User: The target is a CFEM domain-containing protein from Bipolaris, possibly just one domain of it. Where does this nanobody sit on it?

Target: MHFTSIATLFSVLAAANAQLTFNITRASAPGNMAKYRCLNNNKLKGWLPSCIYECQVQASMLDGCAAEDFACHCVNHYKYSKKLIEPCTVPPGLGGTGHCTVNDLYNARPVIDEMCNFYNATIYKSYEGCPQRLSRTVTYGIIMNEGVVITQ

Starting nanobody: QVQLVETGGGLVQPGGSLRLSCTASGYTSRFAWLNWVRQAPGKGLEWLSGIFQEDSETYYVDSVKGRFTISRDNAKNTLYLQMNSLQPDDTAVYFCARGPFNGKESYFYYWGQGTQVTVSS

A model of the two together, with the target as the first chain:
Amino acid sequence: MHFTSIATLFSVLAAANAQLTFNITRASAPGNMAKYRCLNNNKLKGWLPSCIYECQVQASMLDGCAAEDFACHCVNHYKYSKKLIEPCTVPPGLGGTGHCTVNDLYNARPVIDEMCNFYNATIYKSYEGCPQRLSRTVTYGIIMNEGVVITQ
Amino acid sequence: QVQLVETGGGLVQPGGSLRLSCTASGYTSRFAWLNWVRQAPGKGLEWLSGIFQEDSETYYVDSVKGRFTISRDNAKNTLYLQMNSLQPDDTAVYFCARGPFNGKESYFYYWGQGTQVTVSS
């Protein structure tokens, strides 16, 4: 039933991609395809405070996506961000259980927001010909990935 | 800050049941994992079960699956552990804890003081 979330636009965009929100103008900004091309952990490490990056690496291995498939992570935002990254990062002073500082969160938020805005809009376009393993959960709607079922 | 208080421990015969409660006070994010962990005499900490506060997704260690049930009541800010078919090797201090879930015991920032469960004839 589920093609890629983008491909299933033939049925209902809001229904097929209910969790996908993006600003197309920001996603299409000059330089973004090069910036996010074949995004992997080495590249992302340089963009994030180290505490945030460490939590992100753990989340990337636990959210049901291939670890360096950031299109999948961003489309699976609720599990990747709310269930895995936030409990690890948000400090007690903000009601969280995490060990990162407020300044770490401040510096990381725009990076992750812009990254996921890009991937919500472009999905796998920046990953064509890339060496990393991709679960491709959004290419076919519901995608079975090595014992993990991703459903919307 | 956040305080966690466990209740419901006690002495029970083998095969018996107990229900543990953990009441939270203070401000907590709804994007948090709520956990039960135990420590048997002379042993290390053993993670038992976790539940995500917002959507109630649950996980258990294999040794308690089918016997223990984690649940929560949002209106009472209370986490529960229903323990059935208790055996002497379930004897431990039981703690509730809040922290990230990574598939392993670790990183719990908030801990209760624990409640003793003793299973003996």

Advisor: It covers a helical patch, including target Y78, K82, K83 and P87, and the adjoining loop from P92 to T97. Numbering is sequential along each chain, not an antibody scheme. All structures and effects here come from comparing computed models, not from measurements.

User: Predict the outcome of Y109->A on complex formation.

Advisor: Complex formation is predicted to be favoured, and this variant becomes the running best. In CDR3, Y109 lies against target P92 and T97, while alanine keeps only T97. The ring appears dispensable, though the contacts do not explain the gain.

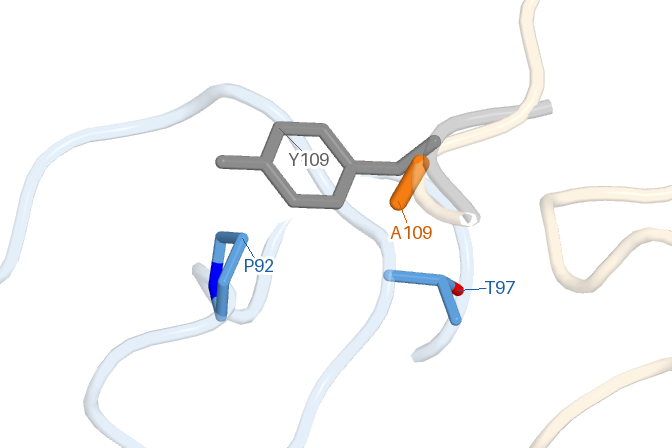
Y109->A beside target P92 and T97, with the old side chain gray, the new one orange and target residues blue. In every panel, a dashed line is a polar contact in that particular model; a bond that most other predictions lack is treated as absent in the text.

User: Rate F31->D as a modification.

Advisor: Very harmful, most likely. F31 in CDR1 rests on target K82 and E86; with aspartate, the nanobody has no reliable placement. Losing the ring's broad surface and putting a negative charge near E86 may both contribute.

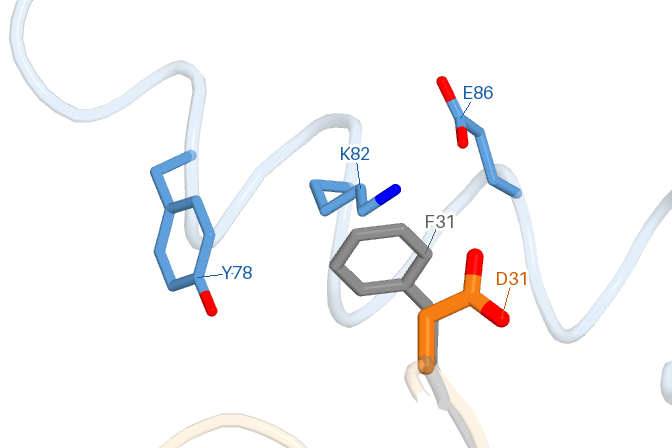
F31->D with target Y78, K82 and E86.

User: Briefly: F52->Y and binding?

Advisor: It is predicted to impair it. This CDR2 ring still leans on target K83 and gains a hydrogen bond to the K82 backbone. However, binder S29 loses its backbone hydrogen bond with target G95, and binder W33 its packing against K83. Accommodating the hydroxyl seems to cost more than the new bond returns.

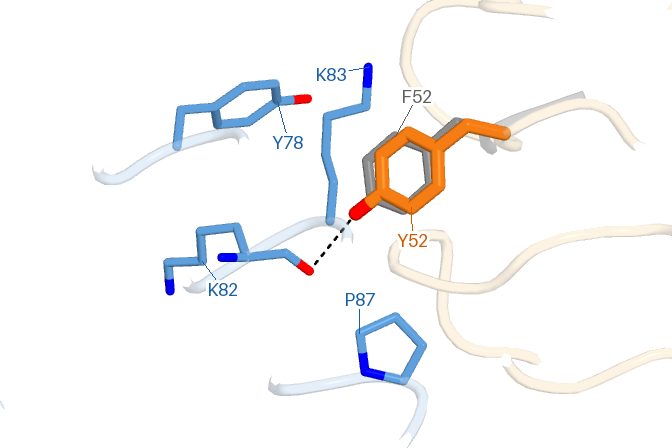
F52->Y with target Y78, K82, K83 and P87.

User: Could F52->W weaken the interaction?

Advisor: Yes, it is expected to weaken it greatly. Phenylalanine fits against target K83, whereas tryptophan yields no dependable complex, perhaps because its double ring is too bulky.

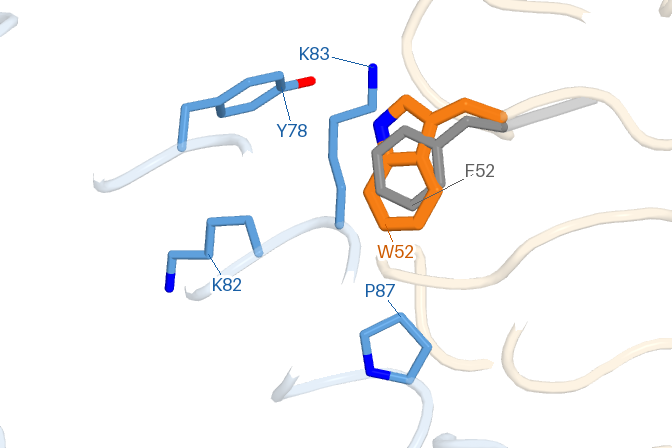
F52->W laid onto the earlier pose, with target Y78, K82, K83 and P87.

User: Were the binder to carry G99->L, how would it fare?

Advisor: Likely far worse than the running best. G99 in CDR3 only grazes target T97, and the leucine variant cannot be placed with confidence. The loop may need glycine's small size or backbone freedom.

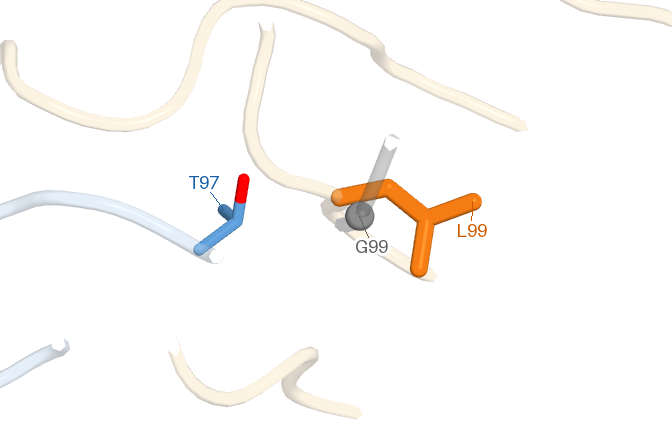
G99->L superimposed on the earlier pose, with target T97.

User: Predict the outcome of P100->E on complex formation.

Advisor: It is predicted to be strongly disfavoured. P100 in CDR3 nestles against target P87 and C88, and glutamate leaves the binding mode unresolved. A flexible, charged side chain probably suits this nonpolar spot poorly.

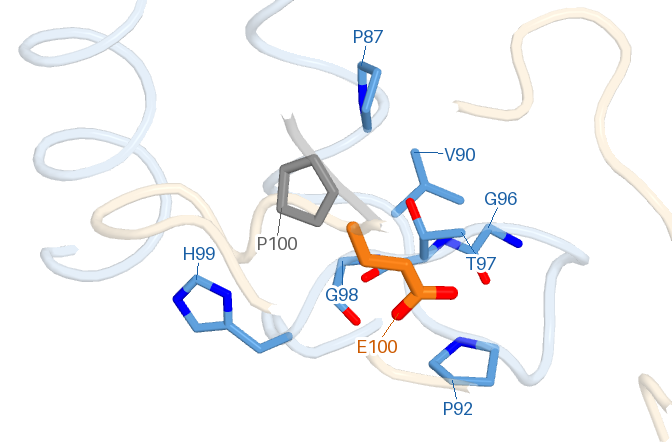
P100->E laid onto the earlier pose, near target P87, V90, P92 and T97.

User: How would you rate P100->W?

Advisor: Most likely very harmful. Proline's fit against target P87 and C88 gives way to an uncertain arrangement. Tryptophan is largely nonpolar, so hydrophobicity alone appears insufficient here.

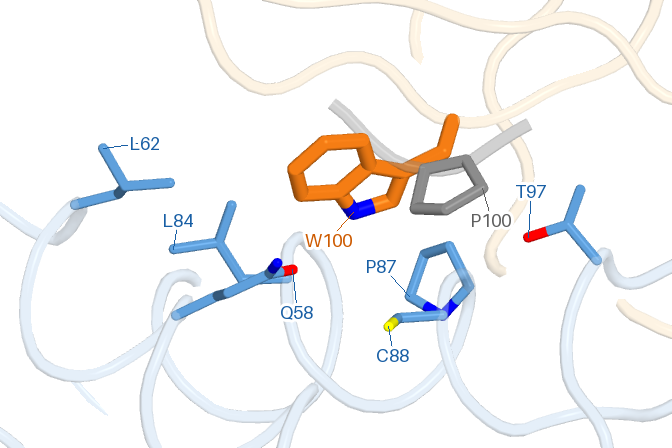
P100->W near target L62, L84, P87 and C88.

User: Briefly: D55->M with Y107->L, and binding?

Advisor: The pair is predicted to impair it severely. D55 in CDR2 contacts target Y78 and forms a salt bridge with K83, while Y107 in CDR3 has no consistent partner. No trustworthy pose emerges afterwards. The lost charge is a plausible cause, but this variant cannot separate the two replacements.

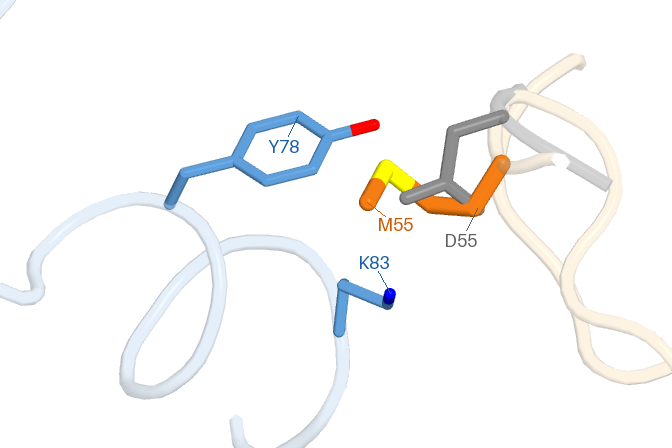
D55->M overlaid on the earlier pose, with target Y78 and K83.

User: Could P100->Y weaken the interaction?

Advisor: Yes, a large loss is predicted. Like glutamate and tryptophan, tyrosine gives no reliable complex. Together they suggest that proline's compact ring matches target P87 and C88, and that its rigidity may shape CDR3.

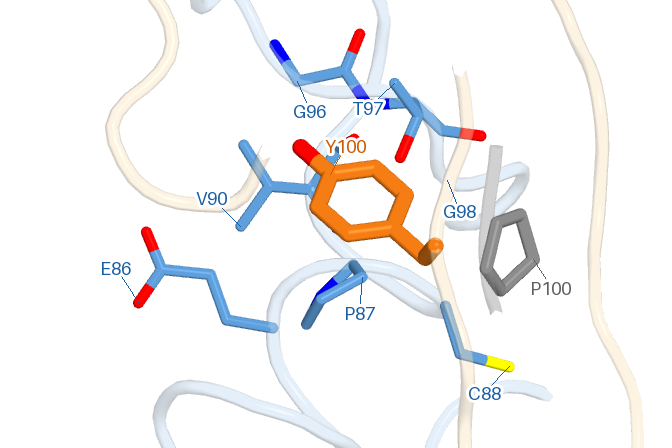
P100->Y laid onto the earlier pose, near target E86, P87, C88 and T97.

User: Were the binder to carry N102->P and Y107->Q, how would it fare?

Advisor: Likely better, and both replacements join Y109->A in the running best. N102 in CDR3 brushes target Q58 and L62, whereas proline has no lasting contact. Q107 lightly touches Q58, where tyrosine had no regular partner. Meanwhile binder F101 settles against target Q58, L62 and L84, although binder E54 stops packing against target Y78. A reshaped loop may present F101 to the two leucines, but neither replacement can be credited alone.

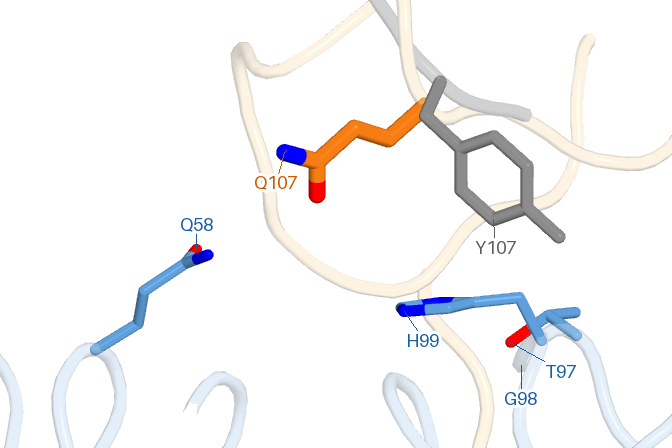
Y107->Q with target Q58, T97, G98 and H99.

User: Predict the outcome of D55->E plus R98->T on complex formation.

Advisor: It is predicted to be heavily disfavoured. Beforehand, binder D55 pairs with target K83, and R98 in CDR3 skims target T97. Afterwards the nanobody's position is uncertain, and either replacement could be responsible.

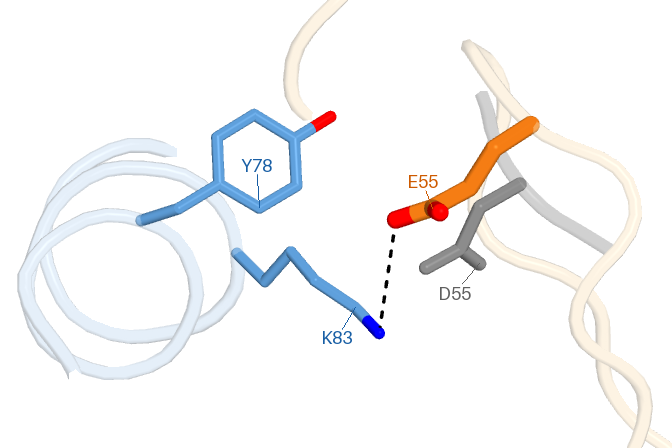
D55->E in the paired variant, with target Y78 and K83.

User: Rate D55->E on its own.

Advisor: Very harmful, most likely, even with R98 intact. Glutamate keeps the charge, yet no convincing pose remains. The salt bridge to target K83, or the local shape of CDR2, may depend on aspartate's shorter reach.

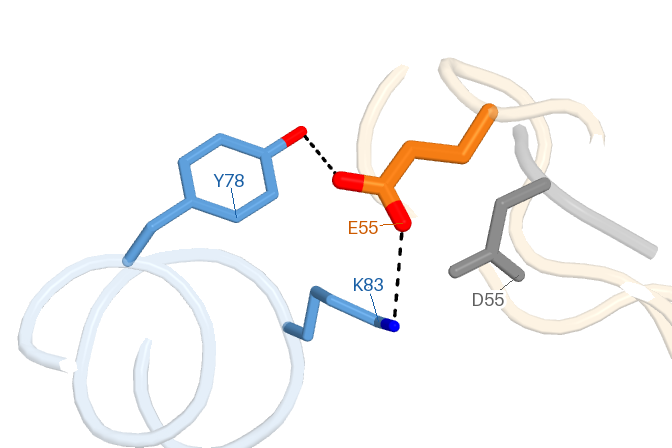
D55->E alone, with target Y78 and K83.

User: Briefly: F52->V with G99->Q, and binding?

Advisor: They are expected to impair it sharply. Valine removes the ring lying on target K83, and glutamine adds bulk where glycine just reaches target P87 and T97. The resulting complex is poorly defined, and the blame cannot be divided.

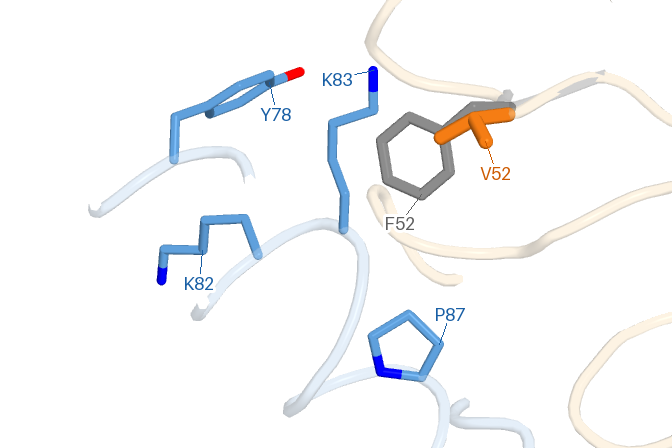
F52->V superimposed on the earlier pose, with target Y78, K82, K83 and P87.

User: Could G99->L weaken the interaction in the current running best?

Advisor: Yes, it is again predicted to weaken it greatly. Leucine still grazes target T97, but the nanobody shifts. Binder S29 loses its hydrogen bond to target G95, while binder P100 and A109 lose their packing against target P87 and T97, respectively. Bulk here seems to unseat both CDR1 and CDR3.

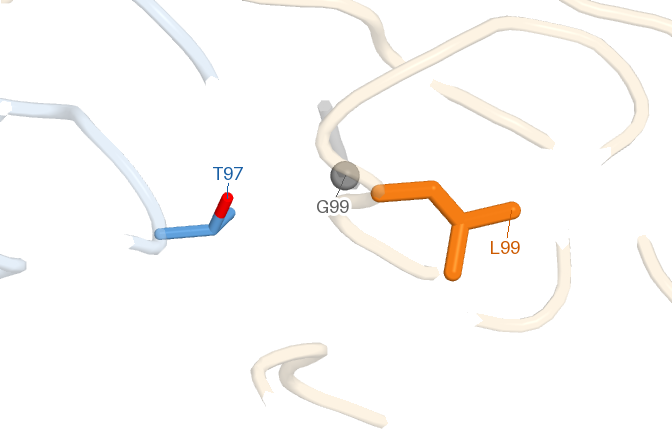
G99->L with target T97.

User: Were the binder to carry S56->G, how would it fare?

Advisor: Likely better, so it becomes the running best. Neither residue at this CDR2 position holds a contact with the target. Elsewhere, binder S29 gains packing against target G95, and binder Y59 a hydrogen bond to target K79. The benefit is presumably indirect, with glycine letting the loop adjust.

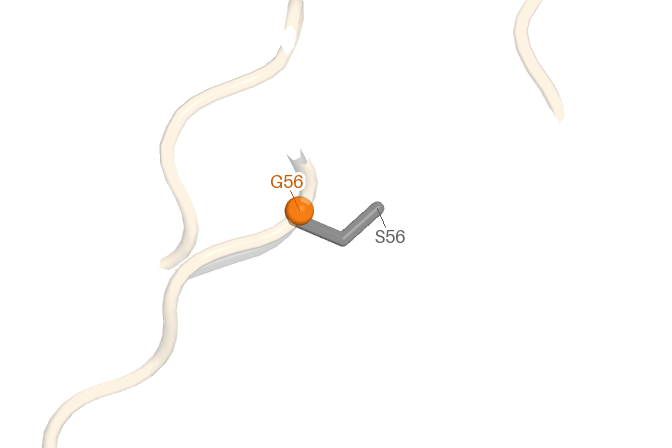
S56->G, with no target residue near enough to be drawn.

User: Which design is best overall?

Advisor: The one carrying S56->G, N102->P, Y107->Q and Y109->A. It is predicted to bind far better than the start, with a confidently modelled interface.

Final nanobody: QVQLVETGGGLVQPGGSLRLSCTASGYTSRFAWLNWVRQAPGKGLEWLSGIFQEDGETYYVDSVKGRFTISRDNAKNTLYLQMNSLQPDDTAVYFCARGPFPGKESQFAYWGQGTQVTVSS

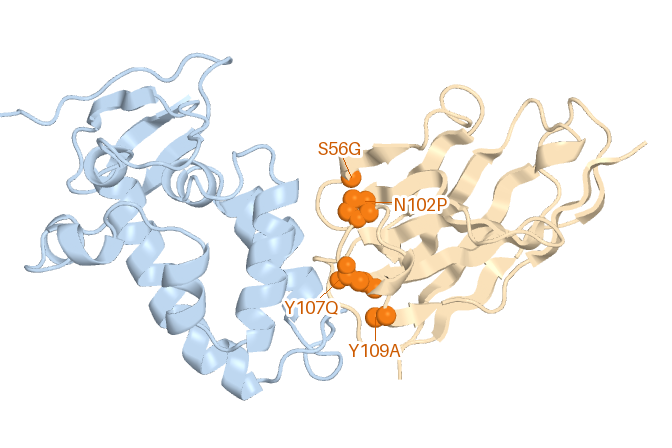
The final complex, with the target pale blue, the binder pale orange and side chains that differ from the start as orange spheres.

User: What does this target want from a binder?

Advisor: The predictions favour surrounding target K83 with aromatic rings, binder W33 and F52, and negative charges, binder D55 and E57. Nearby, binder F31 covers target K82, and binder E54 and Y59 hydrogen-bond to target Y78 and K79.

In CDR3, they favour compact P100 against target P87 and C88, aromatic F101 against target L62 and L84, and polar Q107 hydrogen-bonded to target Q58. Binder Y27, S29, A109 and Y110 hold the target loop, with a small side chain sufficient at 109.

They also favour glycine at binder positions 56 and 99, despite little direct contact. The changes to avoid are aspartate at 31, a larger ring at 52, even the slightly longer acid at 55, bulk at 99, and glutamate or large aromatics at 100.